The target is a bacterial DUF5655 domain-containing protein.

Target sequence: MENFISPEHISTKWIENLALEELNMEESGIISFNNHLNPAFLLEESSIDFMNQLRDRFEIYVSRFNEYRGVQNGGIKIFKISNTVNDFMLFRNSLRLIFARKAHDLITIGFLANGKDLFSARLSHEEDHGAPSLHEIRAHVGPFNKITWRFAGEIVDVDALVRHYLTEFIKNSAR

Starting minibinder sequence: SMDRLSRDDFVELLDMYYDDGEMTEEEYNDYKKKLDEDKGENGYVTPELDDEIRAFVREVYKYL

In silico complex, binder last:
Amino acid sequence: MENFISPEHISTKWIENLALEELNMEESGIISFNNHLNPAFLLEESSIDFMNQLRDRFEIYVSRFNEYRGVQNGGIKIFKISNTVNDFMLFRNSLRLIFARKAHDLITIGFLANGKDLFSARLSHEEDHGAPSLHEIRAHVGPFNKITWRFAGEIVDVDALVRHYLTEFIKNSAR
Amino acid sequence: SMDRLSRDDFVELLDMYYDDGEMTEEEYNDYKKKLDEDKGENGYVTPELDDEIRAFVREVYKYL
């Protein structure tokens, strides 16, 4: 089978936006292009898209987990925390797995047990040093402003990341 | 779609935040009363009540 992406799977939104901007300038008589090649602008779009991608994938797997468990109450819930940056959490049994967009190039992943947990991190049962368990996904801007999202320097496989964190969440939120 | 909470999910959020000490008893009782009076349909809360609880959750996590 060919490894070629067909034309209908290629996004043309960036060129359509340029055409619309040009049309608007022609109609208004004002020359004003947005800086579409500015890395900060591209990172903002990419980070929002990546958060949506993560959440959508969690929704698929969580829905199947709840279905097979046959739960009406006490299943895993996904809750959108923020209406502007697409932060979300999974919660069950006072365990919260939080995905937060801290910057246009930084997404953090955290487990929160019992809110202000005074008994240390529940997930590890390691020494209590007062430091929260926090993982980071960072954007990398390559040649021609190609953006990749990376965990510990490696490009994230969304399904593998979701499988890892959802598995840990299930194990640690079970009774 | 996950745009509005079911009534059961709303109760679960309230119970969690109350049990974890992040919601006062007064806030908890107020939300329970609002849920009882809510005119939501098909097992979902109204958009107004949904917005209220989401605002509460955002304030709790604002600095995390």

All structures and effects described here come from a prediction model rather than measurement, and real binding may differ.

At first look, Glu12→Asp seems neutral for predicted binding. Glu12, on the binder's first helix, forms a salt bridge with the target's Lys77, and aspartate keeps it despite being one methylene shorter. The flexible lysine can probably reach either acid. The starting design remains the parent sequence, the one on which further swaps are made.

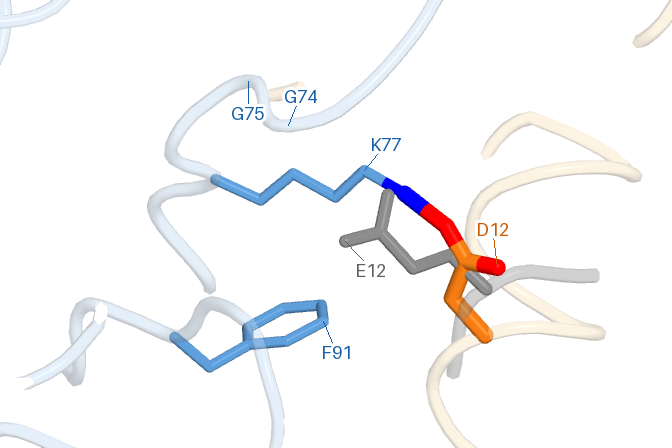
Glu12→Asp, with the old side chain in gray, the new one in orange, and target residues Gly74, Gly75, Lys77 and Phe91 in blue. These views use one predicted model apiece and draw its polar contacts as dashes; the discussion ignores those that don't recur across predictions.

The predicted outcome for Leu5→Ile with Asn29→Asp, compared with the parent sequence, is a wash. In the binder's N-terminal loop, isoleucine rests on the target's Phe79 as leucine does. Position 29, on the second helix, makes no lasting contact as either amide or acid. The binder's Leu64 also meets the target's Leu112, without evident benefit, and neither swap is kept.

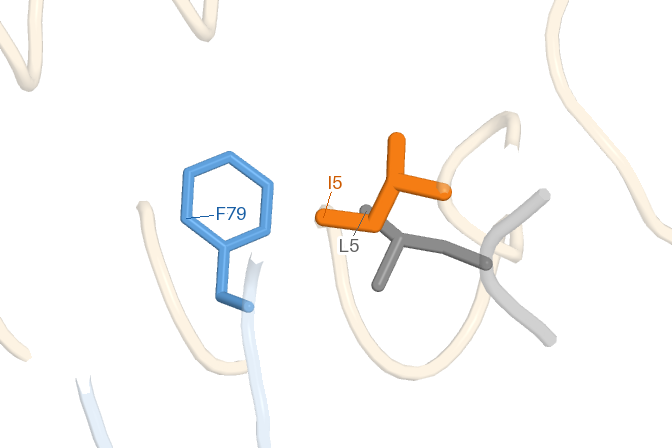
Leu5→Ile beside the target's Phe79.

Carrying Leu5→Ile alone, the binder is expected to attach about as firmly as before. The contact with target Phe79 survives, suggesting that this ring accepts either branching pattern in an aliphatic neighbor. Elsewhere, binder Tyr61 touches and hydrogen-bonds to target Asp87, and binder Leu64 again finds target Leu112. These additions bring no clear advantage, so the parent sequence stands.

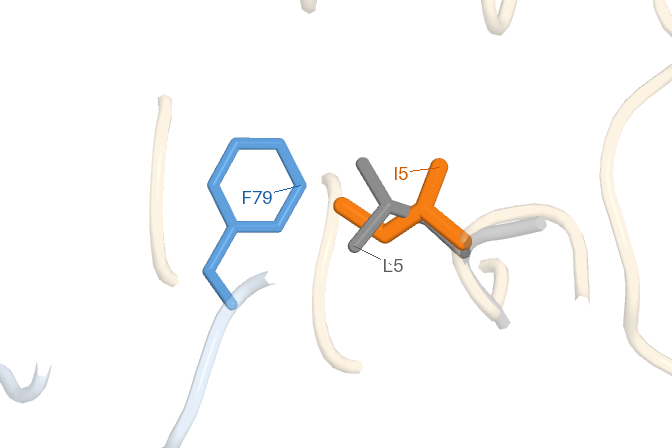
Leu5→Ile and the target's Phe79, with the old binder superimposed on the new pose.

Met16→Lys appears to hurt predicted binding. From the first helix, Met16 lies against the target's Phe91, Ser94 and Arg96, whereas the lysine variant cannot be placed on the target with confidence. Both side chains are long and flexible, but methionine's uncharged thioether suits an aromatic ring and the hydrocarbon stem of an arginine. Lysine would bring a positive charge close to that arginine, a plausible reason for the loss. Met16 stays.

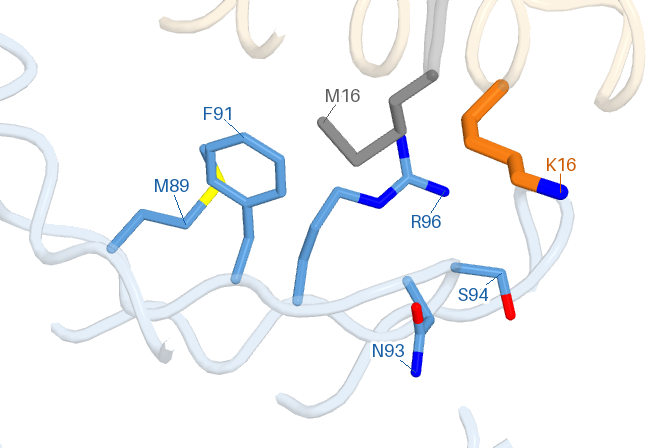
Met16→Lys among the target's Met89, Phe91, Asn93, Ser94 and Arg96.

Against the parent sequence, the computed result for Glu22→Lys is about even. Glu22 sits in the loop after the binder's first helix and pairs with the target's Arg96, while the lysine has no steady partner. This salt bridge therefore looks dispensable, perhaps because the binder's Asp20 also pairs with that arginine and a loop lysine can turn toward solvent. The swap is not carried forward.

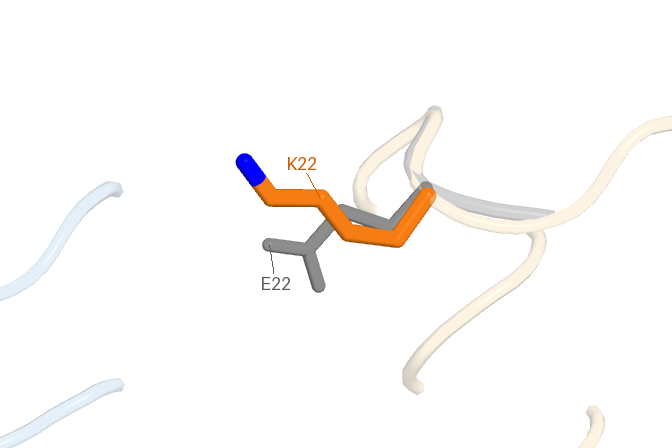
Glu22→Lys, with the old binder overlaid on the new pose and no target residue near enough to draw.

With Asp9→Lys, the binder is predicted to hold less firmly. Asp9, on the first helix, lies against the target's Lys77 and forms a salt bridge with it. The lysine variant has no reliable docked arrangement, so the explanation is an inference: an attractive pair becomes two neighboring positive charges. Charge reversal is evidently less welcome here than at binder position 22, and Asp9 is retained.

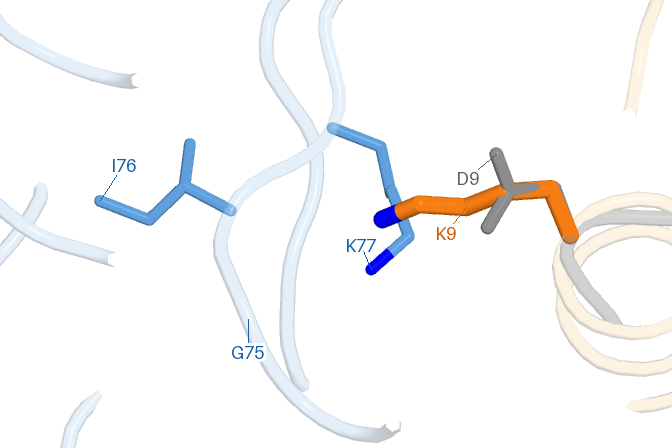
Asp9→Lys near the target's Gly75, Ile76 and Lys77, with the variant laid onto the earlier design's pose.

Met16→His together with Arg58→Leu seems to weaken modelled binding. In the parent sequence, Met16 covers the target patch around Phe91, and Arg58, on the third helix, leans on target Ile81. With both replaced, the binder's placement becomes uncertain. A stiffer, more polar histidine may fit poorly where methionine can adapt its shape, but this variant cannot separate the swaps. Both are dropped.

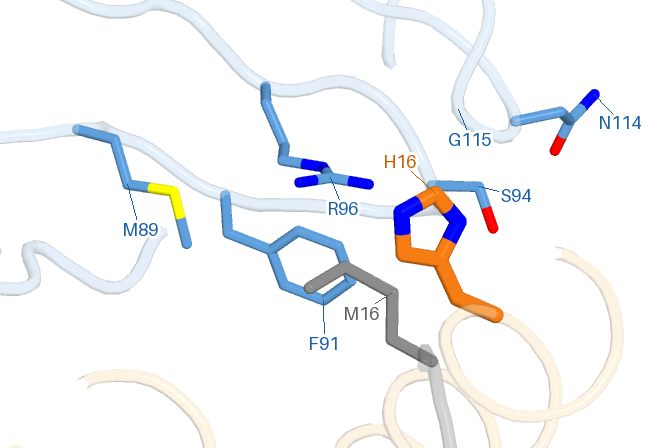
Met16→His with target residues including Met89, Phe91, Ser94 and Arg96.

For Leu5→Phe, the predicted comparison with the parent sequence is a draw. Leucine touches the target's Phe79, while the larger ring reaches both that residue and target Phe91, and the binder shifts its position. The added aromatic contact may be offset by the rearrangement. Leucine, isoleucine and phenylalanine all seem acceptable in this loop, and Leu5 remains.

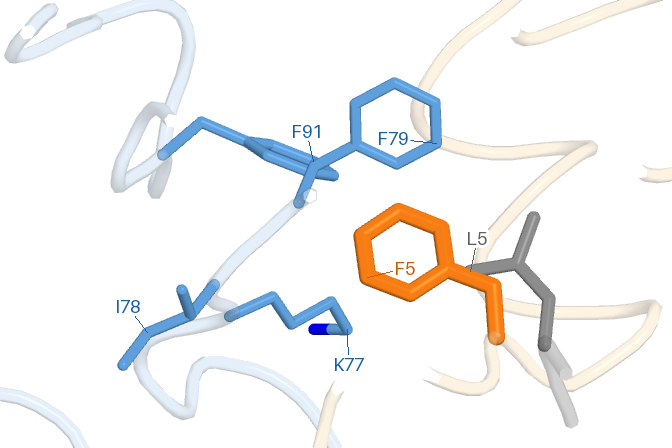
Leu5→Phe alongside the target's Lys77, Ile78, Phe79 and Phe91.

A binder carrying Glu12→Trp and Arg58→Met is expected to attach less firmly. The first swap removes the acid that pairs with target Lys77 and introduces a bulky indole. The second replaces the arginine resting on target Ile81 with a neutral chain. No trustworthy arrangement emerges for the complex, so lost charge pairing and crowding are only possible causes, and neither swap can be singled out. The parent sequence is unchanged.

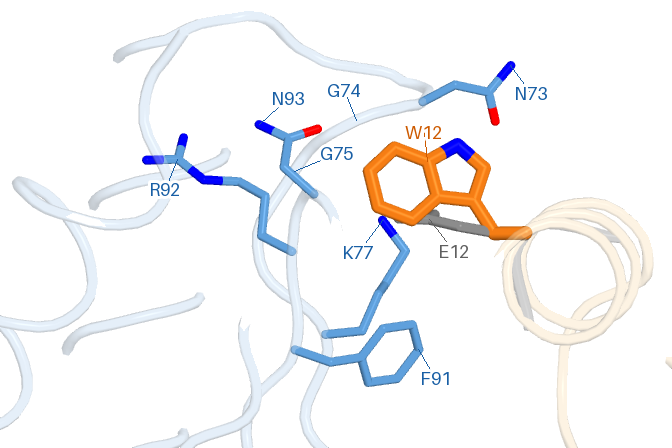
Glu12→Trp superimposed on the earlier design's pose, near target residues including Lys77, Phe91, Arg92 and Asn93.

Asp3→Met with Asp50→Tyr appears to help predicted binding a great deal. Neither aspartate has a stable contact with the target, and in this variant neither does Met3 in the N-terminal loop. Tyr50, however, reaches from the third helix onto target Phe79. The binder settles differently, bringing its Tyr17 against target Met89, its Ile53 against target Phe79 and its Arg54 against target Ile81.

An aromatic ring should cover this hydrophobic surface better than a short carboxylate can, which makes Tyr50 the tempting explanation. The swaps arrive together, though, so the gain belongs to the pair. This variant becomes the parent sequence.

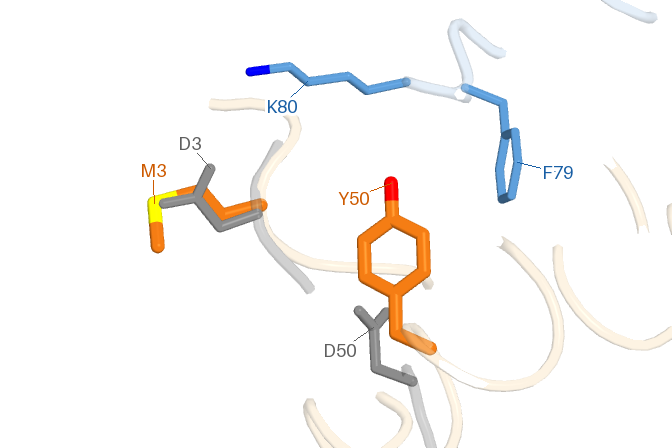
Asp3→Met and Asp50→Tyr, shown with the target's Phe79 and Lys80.

Relative to this new parent sequence, Leu13→Met with Asp20→Tyr is a predicted loss. Both positions lie on the first helix. Leu13 spans the target's Phe79 and Phe91, but methionine keeps only Phe79. Asp20 forms a salt bridge with target Arg96 and touches the target loop at Asn114 and Gly115; tyrosine extends that loop contact to Ala113 but gives up the bridge. Binder Tyr17 also leaves target Met89. Thinner hydrophobic coverage, the missing charge pair or both could be responsible, and neither swap is kept.

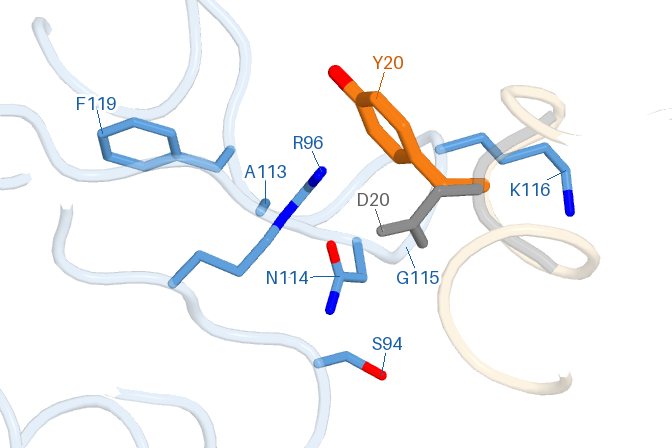
Asp20→Tyr amid target residues including Arg96, Ala113, Asn114 and Gly115.

With Arg54→Ala, the binder is predicted to grip more firmly. Arg54, on the third helix, hydrogen-bonds to the backbone of target Lys80 and touches target Ile81. Alanine gives up the hydrogen bond but sits against both Phe79 and Ile81 of the target. Meanwhile, target Met89 gains a contact with binder Val57 and loses the one with binder Tyr17. A small, helix-favoring side chain probably lets this face nestle against the hydrophobic patch without burying a charge. Ala54 joins the parent sequence.

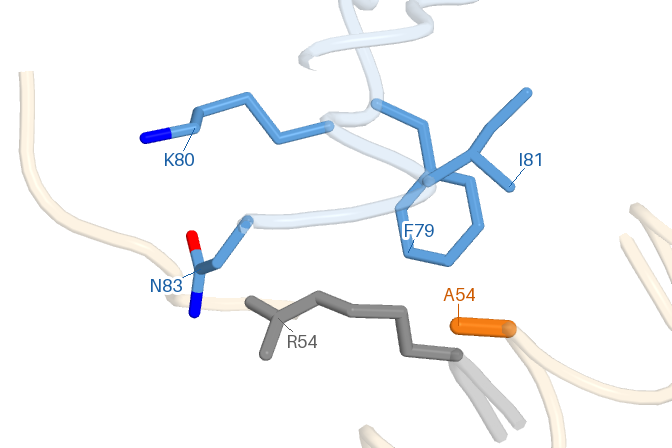
Arg54→Ala facing the target's Phe79, Lys80, Ile81 and Asn83.

Lys34→Met looks neutral for computed binding. This position is on the binder's second helix, and neither side chain engages the target in any sustained way. Added hydrophobic surface presumably offers little when it has nothing to meet, so Lys34 stays.

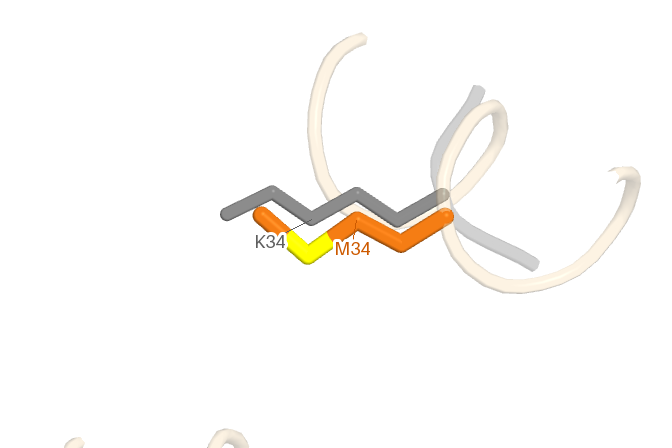
Lys34→Met, with no target residue close enough to be shown.

The predicted outcome for Ser6→Thr, set against the parent sequence, is a gain. Neither residue makes a steady target contact from this loop position, so direct contacts do not explain the result. Nearby, binder Leu5 picks up target Lys77, binder Phe10 meets target Phe79 and binder Met16 reaches target Arg92, while binder Val57 loses target Met89. The β-branched threonine might restrain the loop and adjust how the first helix is presented, though that is conjecture. Thr6 is carried forward.

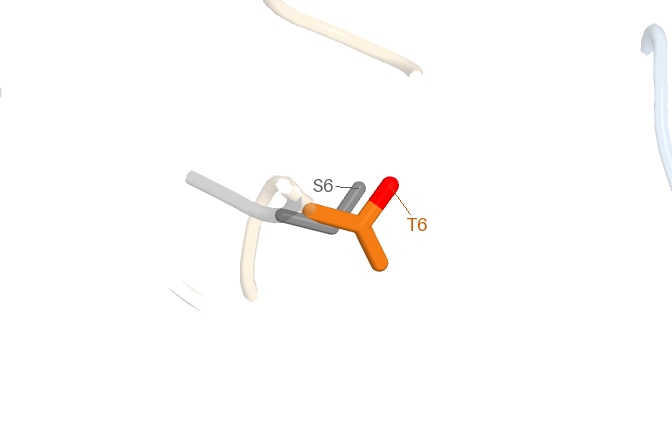
Ser6→Thr, with no target residue within drawing distance.

Carrying Leu13→Val and Arg58→Leu, the binder is expected to attach far less firmly. Val13 still touches the target's Phe79 and Phe91 and adds its Met89. Leu58 keeps target Ile81 and lies against target Asp87 and Phe88, but cannot make the salt bridge that Arg58 now forms with Asp87. Target Lys77 switches its salt bridge from binder Glu12 to binder Asp9, and the binder's Met16 and Val57 lose target Arg92 and Ile81, respectively. Valine is shorter than leucine and less comfortable in a helix, so it may disturb the seating of the first helix. Neither swap is retained.

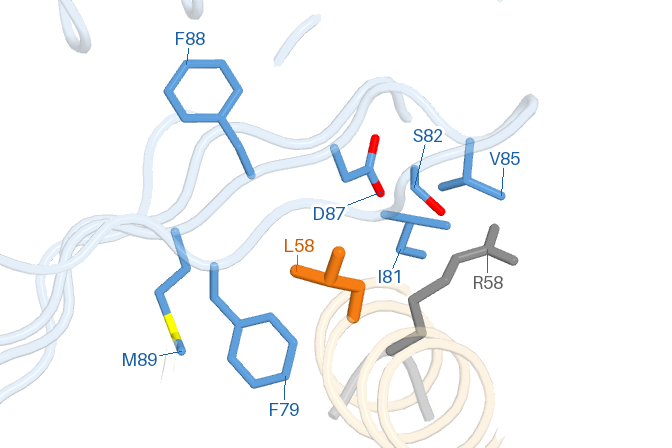
Arg58→Leu with target residues including Ile81, Asp87, Phe88 and Met89.

On its own, Arg58→Leu seems to leave predicted binding about where it is. Leucine preserves the contact with target Ile81 and forfeits the bridge to target Asp87. Binder Asp51 gains a hydrogen bond to target Asn83, while binder Tyr61 loses its contact with target Ala100 and its backbone hydrogen bond to target Lys102. The arginine's charge thus appears optional, and the preceding large loss points to Leu13→Val, alone or in combination with Leu58. The parent sequence keeps Arg58.

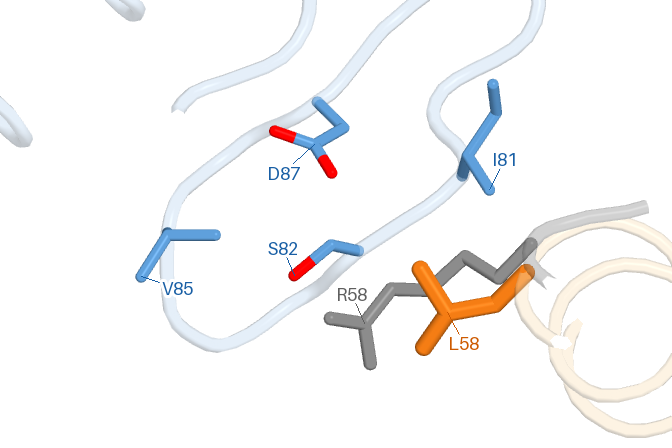
Arg58→Leu next to the target's Ile81, Ser82, Val85 and Asp87.

Compared with the parent sequence, Glu22→Asp with Val57→Asn is a large predicted loss. Asp22 maintains the salt bridge to target Arg96. On the third helix, Val57 covers target Phe79 and Ile81, whereas asparagine retains only Ile81. The binder shifts, and its Leu64 gains a contact with target Ile98 and a backbone hydrogen bond to target Lys102. Its Leu5, Phe10 and Met16 lose target Lys77, Phe79 and Arg92, respectively. A polar amide on a hydrophobic patch is the likelier cause, given that position 22 tolerates lysine in the starting design, but neither swap is tested alone. Both are discarded.

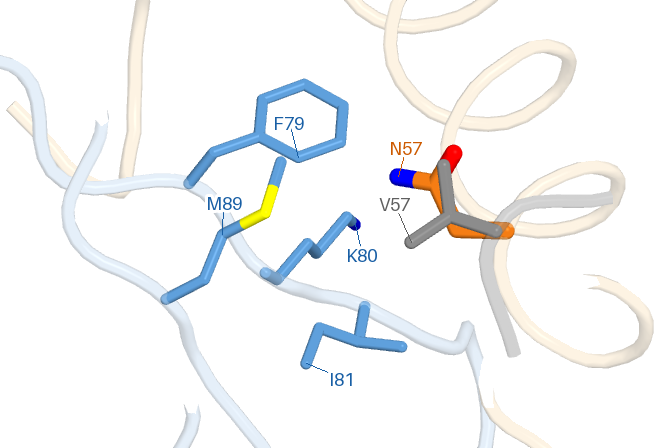
Val57→Asn opposite the target's Phe79, Lys80, Ile81 and Met89.

The best design overall carries Asp3→Met, Ser6→Thr, Asp50→Tyr and Arg54→Ala. It is predicted to bind far better than the starting design, and its interface is modelled with confidence.

Final sequence: SMMRLTRDDFVELLDMYYDDGEMTEEEYNDYKKKLDEDKGENGYVTPELYDEIAAFVREVYKYL

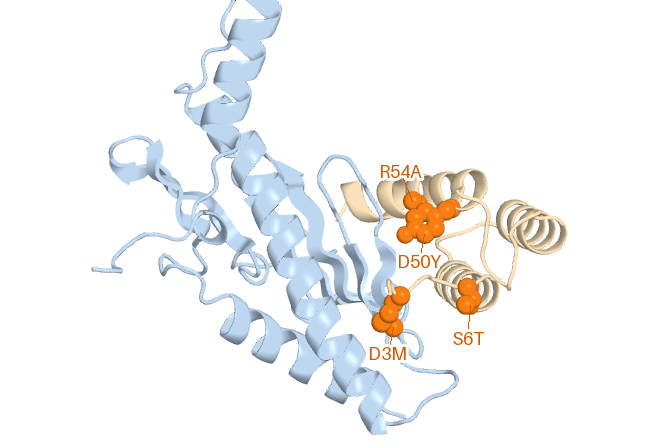
The whole final complex, with the target in pale blue, the binder in pale orange, and the side chains that differ from the start as orange spheres.

The predictions favor a binder that uses its first and third helices to cover the target's strand residues Phe79 and Phe91 and the neighboring loop residue Ile81. In the final complex, the binder's Leu5, Phe10, Leu13, Tyr50, Ala54 and Val57 gather around target Phe79, while its Leu5, Leu13 and Met16 cover target Phe91. The favored pattern is leucine at 13, methionine at 16, a small nonpolar residue at 54 and valine at 57, with latitude among hydrophobic residues at 5. Threonine is preferred over serine at 6, apparently indirectly. Tyr50 and Met3 are supported as a pair; in the final model, the former also hydrogen-bonds to the backbone of target Lys80 and the latter touches target Ser63. Binder Tyr61 extends the interface across target Ile81, Asp87, Ile98 and Ala100, although no swap tests it.

Around this hydrophobic center, the predictions favor acids at binder positions 9 and 12, facing target Lys77, and at 20, facing target Arg96. The evidence for needing acids at 12 and 20 comes from paired swaps, and the salt bridges from binder positions 22 and 58 appear expendable. Lysine at 9 or 16 is best avoided. Paired swaps also argue for caution about replacing Leu13, putting bulky aromatics at 12 or 20, or introducing polar side chains at 16 or 57.